Mutating a nanobody against a HigB family toxin

The nanobody covered a largely helical surface near the N-terminus of its target, a type II toxin-antitoxin HigB family toxin from Alphaproteobacteria. On this surface, small and nonpolar side chains lay among acidic and basic ones.

Target sequence: MRIIARNTITDFAANHPETRAPLEHWFRITKAAEWNTPQEVLASFSKSKVLNAERVRFEIGGGDYRLIAAFDFRRKIVFIKFIGTHAEYDRIDALTVSKH

Starting nanobody: EVQLVESGGGVVQPGGSLRLSCAASGFTLSDNAMYWYRQAAGIERELIASITSRGGTYYVKSVKGRFTISRDNSENTMYLQMNSLRAEDTGLYYCAKFEFTDRVTGNNLAISQDYWGQGTLVTVSS

Modelled complex:
């Protein structure tokens, strides 16, 4: 998959050093993947949750952090829509949030 | 080609101050998260401070309140102002940039690319 707004991840890791390794792992798997559906994403990230036809929520760093991505499965593109703590995630609308 | 060059290290007494510089070339410093690490003898490099592309800062507990990270985008340079220096601050200080690569190498998935300077030595002694 092509991942858009990579600096969103690197900036988050700079402020949260414990997330750098888990985010590198997420990036590595996602970059190499050729997923066609949200259900195929779950096969690679079993703790993730499909939010709708386009959006998947991921657990980062043992569940202390959340990442939301929106997928364009036709173009093989992933847009990072949110990354934050569990508490920050509880305060946003996961279906509409955008970090752009 | 990405290059990072640290400068401003030297010998200082406890309680003194130094300002380190990290001159960047081959990329726009303000578009990237940037880091300061230090390495004392016999110890692995440790993160001490970072600055995001948007200017957000992070400090480890041992330096928070004494060290200030900043940048001058017109000079493509990052700084570390070190105040109230202590003997345990002695070490080799590095600036760093990390990026996630979009290339797969060998049998591995996509890998990260690490860029380091050569380091500048800070000695705090009475």

All structures and outcomes described here were predicted by computation, and none was tested by experiment. Residues are numbered sequentially along each chain, not by an antibody scheme.

At the start, binder Tyr35 in CDR1 and Ser50 in CDR2 met target Ala14, binder Thr52 and Ser53 met target Asp11, and binder Leu47 and Tyr58 lay against target Pro17. In CDR3, Phe98 rested on target Arg20, Phe100 sat among target Ile9, Leu23, Glu24 and Phe27, and Ser112 hydrogen-bonded to target Glu24. Each design was made from the best one so far, called the incumbent.

1. When S50Y+F98Q was introduced into the binder, predicted binding weakened greatly. Ser50 had touched target Ala14 and hydrogen-bonded to its backbone, while Phe98 had leaned on target Arg20. The variant could not be placed reliably on the target. Tyrosine may have been too large for the serine's position, and glutamine may have replaced the ring poorly, but the effects could not be separated.

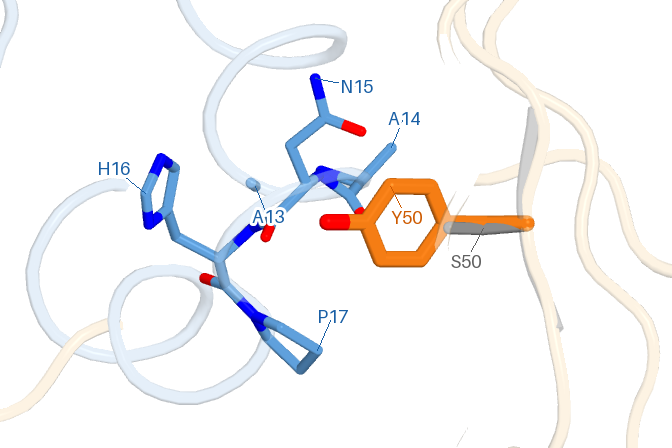
S50Y on the earlier design's pose, with the old side chain gray, the new one orange, and target Ala13, Ala14, Asn15, His16 and Pro17 blue. The close-ups each come from a single predicted structure, whose polar contacts are dashed; the description keeps to bonds found in a majority of the models.

2. The F100Y+S112R variant was built from the incumbent and was predicted to be much the weaker binder. Phe100 had occupied a largely nonpolar patch, and Ser112 had bonded to target Glu24. Arginine might in principle pair with that glutamate, but no dependable binding mode emerged. The added ring hydroxyl, the long charged side chain or both could have been responsible.

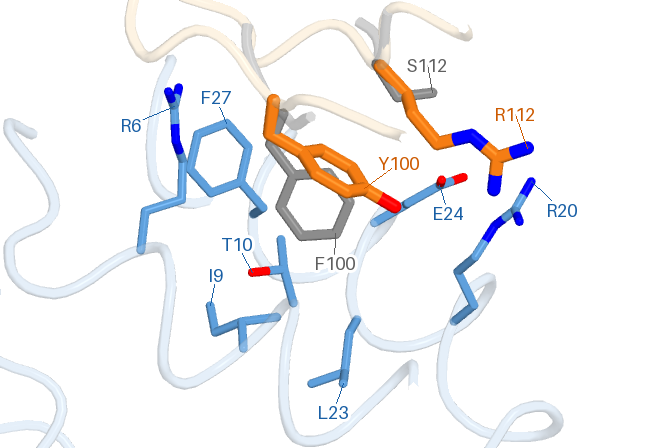
F100Y+S112R on the earlier design's pose, near target Ile9, Arg20, Leu23, Glu24 and Phe27.

3. Next came T52R, for which computed affinity worsened sharply. Thr52 in CDR2 had rested against target Asp11, and with arginine there the binder's position became uncertain. An opposite charge was evidently not enough, perhaps because the site had room only for a compact side chain.

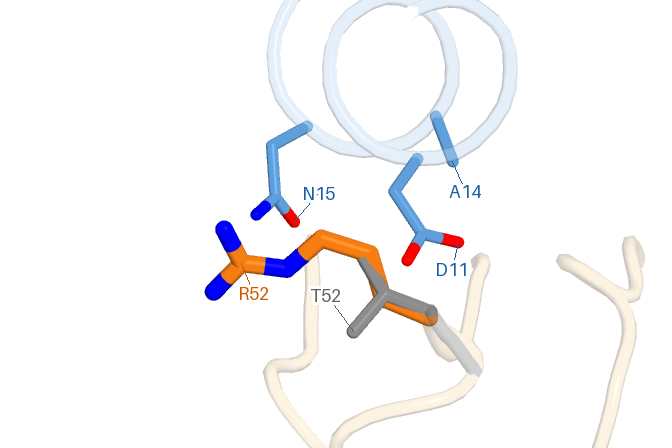
T52R on the earlier design's pose, near target Asp11, Ala14 and Asn15.

4. Set against the incumbent, the S53T+R54K variant was predicted to bind tighter. Thr53 kept the backbone and side-chain hydrogen bonds that serine had made to target Asp11 and also packed against that residue. Lys54, like the arginine before it, only grazed Asp11. Threonine's extra methyl group, adding contact while preserving the hydroxyl, was a plausible cause, although neither mutation was tried alone. Both were carried forward.

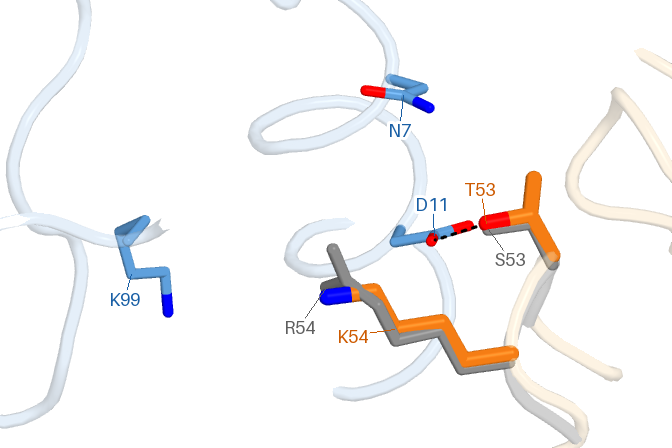
S53T+R54K beside target Asn7, Asp11 and Lys99.

5. With D102W, the modelled complex seemed more loosely bound. In the incumbent, Asp102 of CDR3 formed a salt bridge with target Arg6. Tryptophan instead spread across target Glu24, Phe27, Arg28 and Lys31. The wider contact brought no benefit, which suggested that an acidic side chain suited this basic neighbourhood better than a bulky neutral ring.

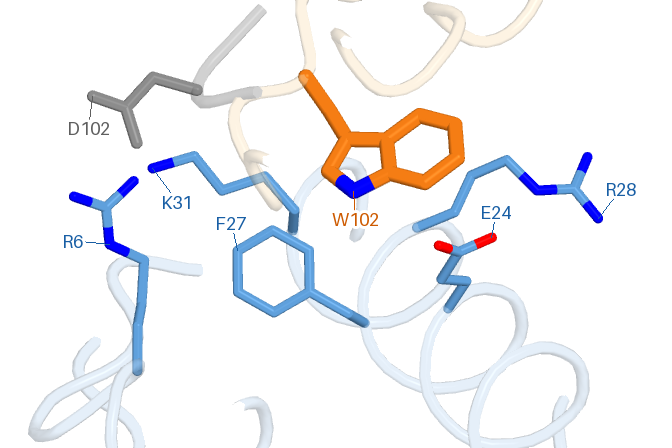
D102W with target Arg6, Glu24, Phe27, Arg28 and Lys31.

6. Adding F100Q+S112K made predicted binding far weaker. Phe100 had been nestled among target Ile9, Thr10, Leu23, Glu24 and Phe27, with Ser112 bonded to Glu24, and the variant found no trustworthy placement. Polar glutamine would probably fill the ring's site badly, but a long basic residue at binder position 112 again confounded the comparison.

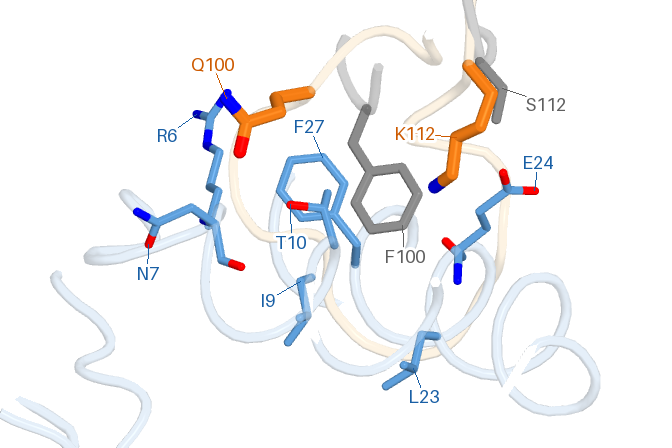
F100Q+S112K on the earlier design's pose, near target Ile9, Thr10, Leu23, Glu24 and Phe27.

7. When D102E was introduced, predicted binding stayed about the same. The salt bridge from Asp102 to target Arg6 gave way to packing between Glu102 and target Lys31. That particular bridge therefore appeared dispensable, at least while the side chain remained acidic. The incumbent kept Asp102.

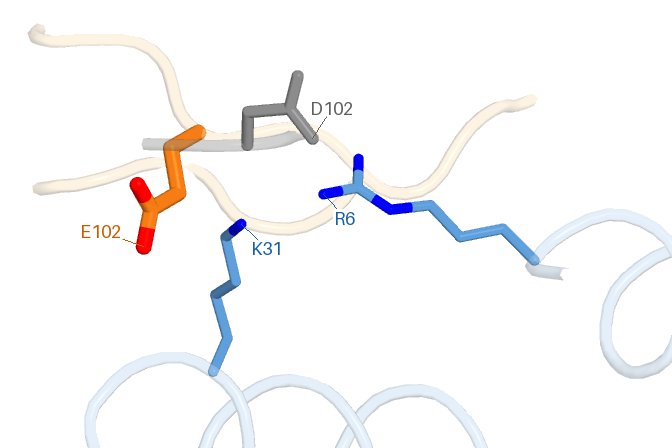
D102E with target Arg6 and Lys31.

8. The A110L variant, built from the incumbent, was computed to be neither appreciably stronger nor weaker. Ala110 in CDR3 had touched target Arg28. Leucine made no lasting contact, but the neighbouring binder Ile111 took up packing against Arg28. The loop seemed to have traded one contact for another, and the mutation was not kept.

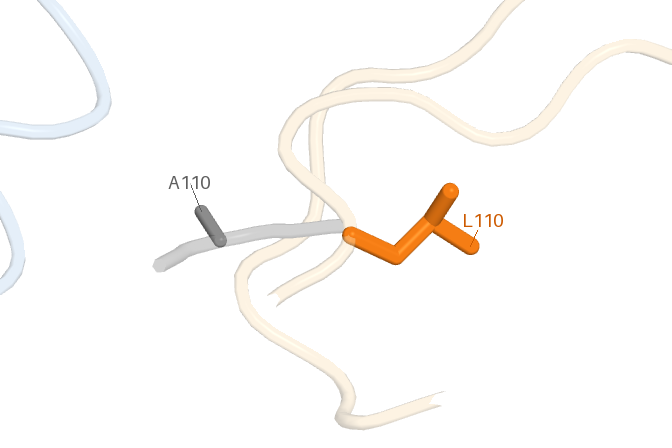
A110L, with the old binder laid onto the new pose and no target residue near enough to be drawn.

9. The next design carried F100Y, and its predicted affinity worsened greatly. Phenylalanine had fitted against target Ile9, Thr10, Leu23, Glu24 and Phe27, whereas the tyrosine variant could not be positioned with confidence. The residues differ only by a hydroxyl, so the site probably lacked either the room or a hydrogen-bonding partner for it. This mutation alone could account for the outcome of design 2, leaving the effect of S112R unknown.

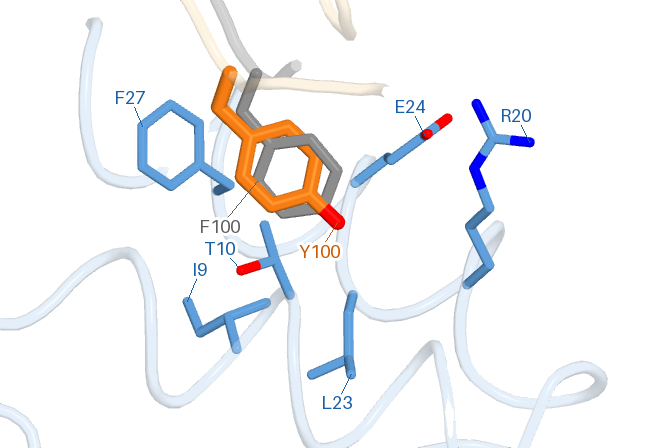
F100Y among target Ile9, Thr10, Arg20, Leu23, Glu24 and Phe27.

10. Compared with the incumbent, the T52M variant was expected to bind far more weakly. Thr52 had sat against target Asp11, and no reliable complex was obtained with methionine. Since a neutral side chain fared as arginine had, length or the loss of threonine's branched, hydroxyl-bearing shape was a likelier explanation than charge.

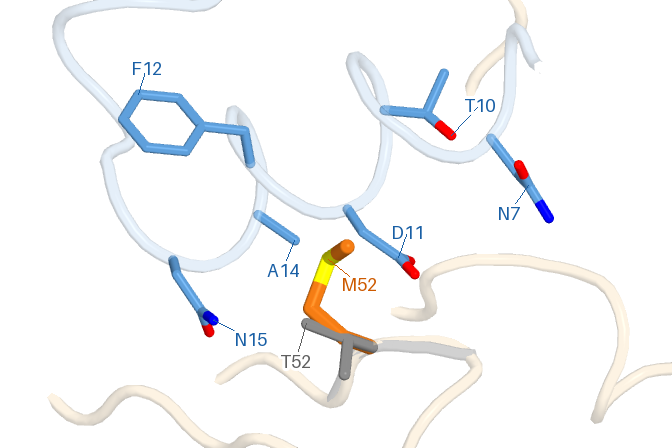
T52M on the earlier design's pose, near target Thr10, Asp11, Ala14 and Asn15.

11. With T52A+Y58P+S112N, the predicted complex seemed much more loosely bound. Each replaced residue had touched the target: Thr52 at Asp11, Tyr58 at Asn15 and Pro17, and Ser112 at Glu24. The variant's own contacts were too uncertain to read. Alanine offers less packing surface, proline removes the aromatic ring and constrains the backbone, and asparagine alters hydrogen-bond geometry, so any of them might have contributed.

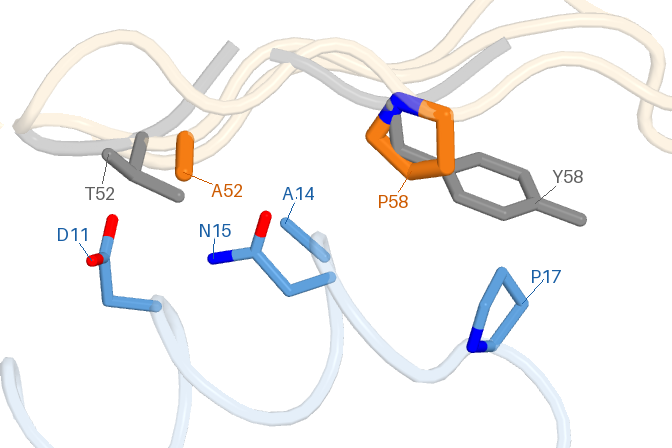
T52A+Y58P with target Asp11, Ala14, Asn15 and Pro17.

12. Adding T101Y+S112Y made computed binding weaker. Thr101 had only brushed target Arg6 and Phe27, and Tyr101 held no consistent contact. Tyr112 lay against target Arg20 and Glu24 but lacked serine's hydrogen bond to the latter. Binder Asp102 also lost its salt bridge to target Arg6, although design 7 had tolerated that loss. Exchanging a short polar contact for bulk at position 112 may have been costly, but it was not tested alone.

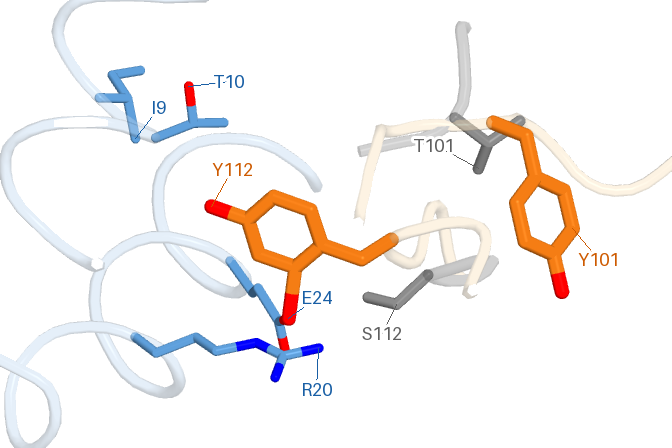
T101Y+S112Y with target Ile9, Thr10, Arg20 and Glu24.

13. When A33L was introduced, predicted binding weakened severely. Ala33 in CDR1 had made only glancing contact with target Thr10, Asp11 and Ala14, and the leucine variant had no well-defined place on the target. The alanine probably faced a gap too narrow for leucine. Light contact thus did not imply spare room.

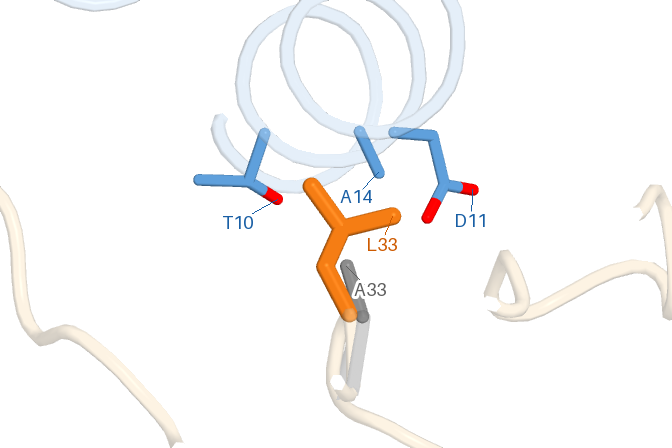
A33L on the earlier design's pose, near target Thr10, Asp11 and Ala14.

14. The Y35F variant was made from the incumbent and was predicted to be much the stronger binder. Phe35 rested on target Ala14 just as tyrosine had, and the gains appeared in CDR3: binder Phe98 now touched target Thr10, binder Phe100 reached target Arg6, and binder Ile111 met target Glu24. Removing the hydroxyl may have let this version of the loop settle more closely. The design became the incumbent.

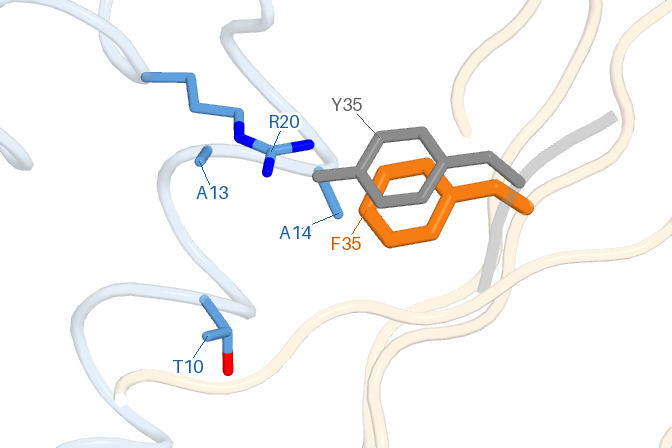
Y35F with target Thr10, Ala13, Ala14 and Arg20.

15. F98V followed, and modelled affinity worsened sharply. Phe98 had spanned target Thr10 and Arg20, whereas valine retained only Arg20. The shorter side chain apparently could not reach across the site, and it lacked the flat aromatic face that often lies well against arginine.

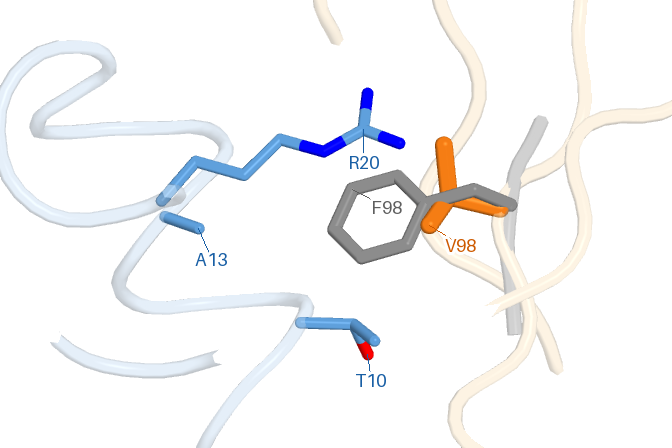
F98V with target Thr10, Ala13 and Arg20.

16. Against the incumbent, the T57K+F98I+T101D variant was predicted to bind far more weakly. Lys57, like threonine, scarcely reached target Asn15. Ile98 kept target Arg20 but lost Thr10. Asp101 formed salt bridges with target Arg6 and Lys31 and packed against Phe27 and Lys31, while binder Asp102 lost its own contacts with those basic residues. Binder Phe100 exchanged target Arg6 for Leu23. The new bridges thus seemed largely to replace existing contacts, and the resemblance to F98V pointed to the missing ring without proving it responsible.

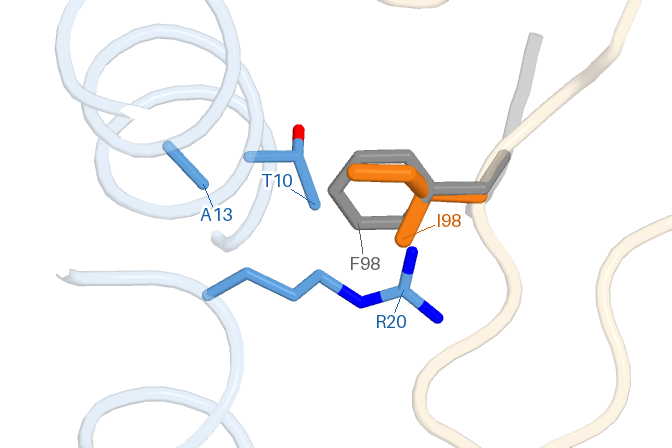
F98I with target Thr10, Ala13 and Arg20.

17. With F98W+R103K+G106D, the modelled complex seemed more tightly bound. Trp98 preserved the packing against target Thr10 and Arg20, while CDR3 positions 103 and 106 made no persistent contact before or after. Binder Asp102 ceased to pack against target Lys31. The broader ring may have covered its site more fully, although indirect effects of the other mutations on the loop could not be excluded. All three were carried forward.

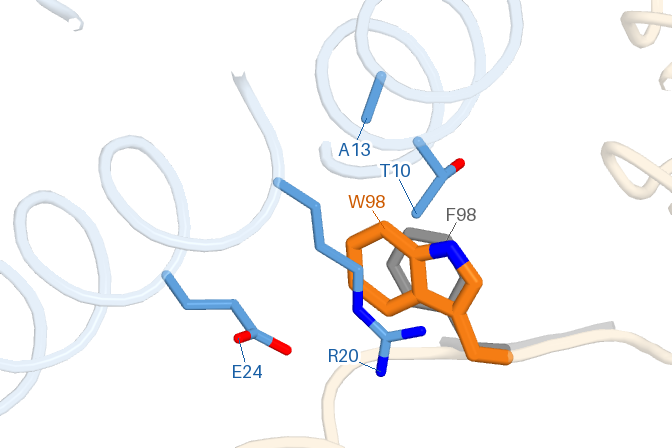
F98W with target Thr10, Ala13, Arg20 and Glu24.

18. Adding F35Y made predicted binding tighter, and the mutation was kept. The restored tyrosine still lay against target Ala14, and binder Trp98 gained contact with target Glu24. Removing this same hydroxyl had helped greatly in design 14, so its value appeared to depend on the intervening CDR3 mutations. Coupling to position 98 was a reasonable inference, although the contacts did not reveal the hydroxyl's role.

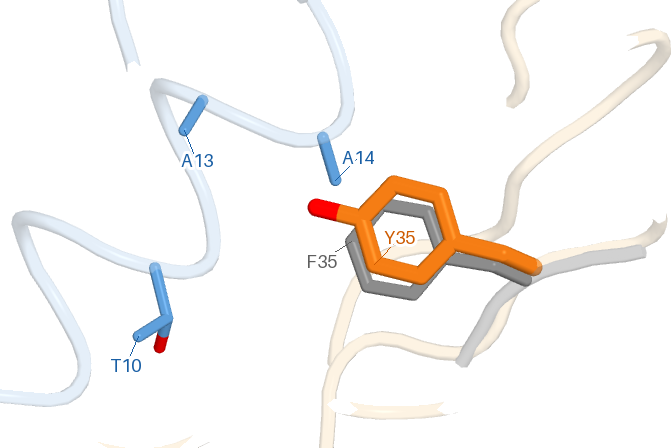
F35Y with target Thr10, Ala13 and Ala14.

Design 18 was the best overall. It differed from the start by S53T+R54K+F98W+R103K+G106D and was predicted to bind far better, with a confidently modelled interface.

Final nanobody: EVQLVESGGGVVQPGGSLRLSCAASGFTLSDNAMYWYRQAAGIERELIASITTKGGTYYVKSVKGRFTISRDNSENTMYLQMNSLRAEDTGLYYCAKWEFTDKVTDNNLAISQDYWGQGTLVTVSS

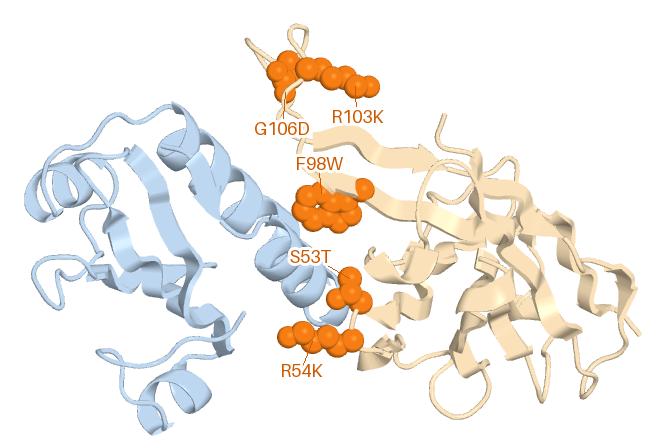
The whole final complex, with the target pale blue, the binder pale orange, and side chains that differ from the start shown as orange spheres.

The predictions favored a binder that laid aromatic CDR3 side chains on the target's helices. Binder position 100 called for phenylalanine, against target Arg6, Ile9, Thr10, Glu24 and Phe27. Position 98 called for a large ring spanning target Thr10 and Arg20, with tryptophan in the best design. At binder position 35, over target Ala14, phenylalanine was preferred with the original CDR3 and tyrosine with the mutated one.

Around these rings, the favored design used small polar residues: Ser50 at the backbone of target Ala14, Thr52 and Thr53 at target Asp11, and Ser112 at target Arg20 and Glu24. Binder Leu47 and Tyr58 covered target Pro17, and binder Ile111 lay along target Glu24, Phe27 and Arg28. Acidic side chains met the basic ones, binder Asp102 pairing with target Arg6 and Lys31, and binder Asp114 with target Arg20. The predictions argued against leucine at binder position 33, long side chains at 52, smaller aliphatic residues at 98, a ring hydroxyl at 100 and tryptophan at 102. Replacements of Ser50, Tyr58 and Ser112 also appeared only in designs predicted to bind more weakly, though always alongside other mutations.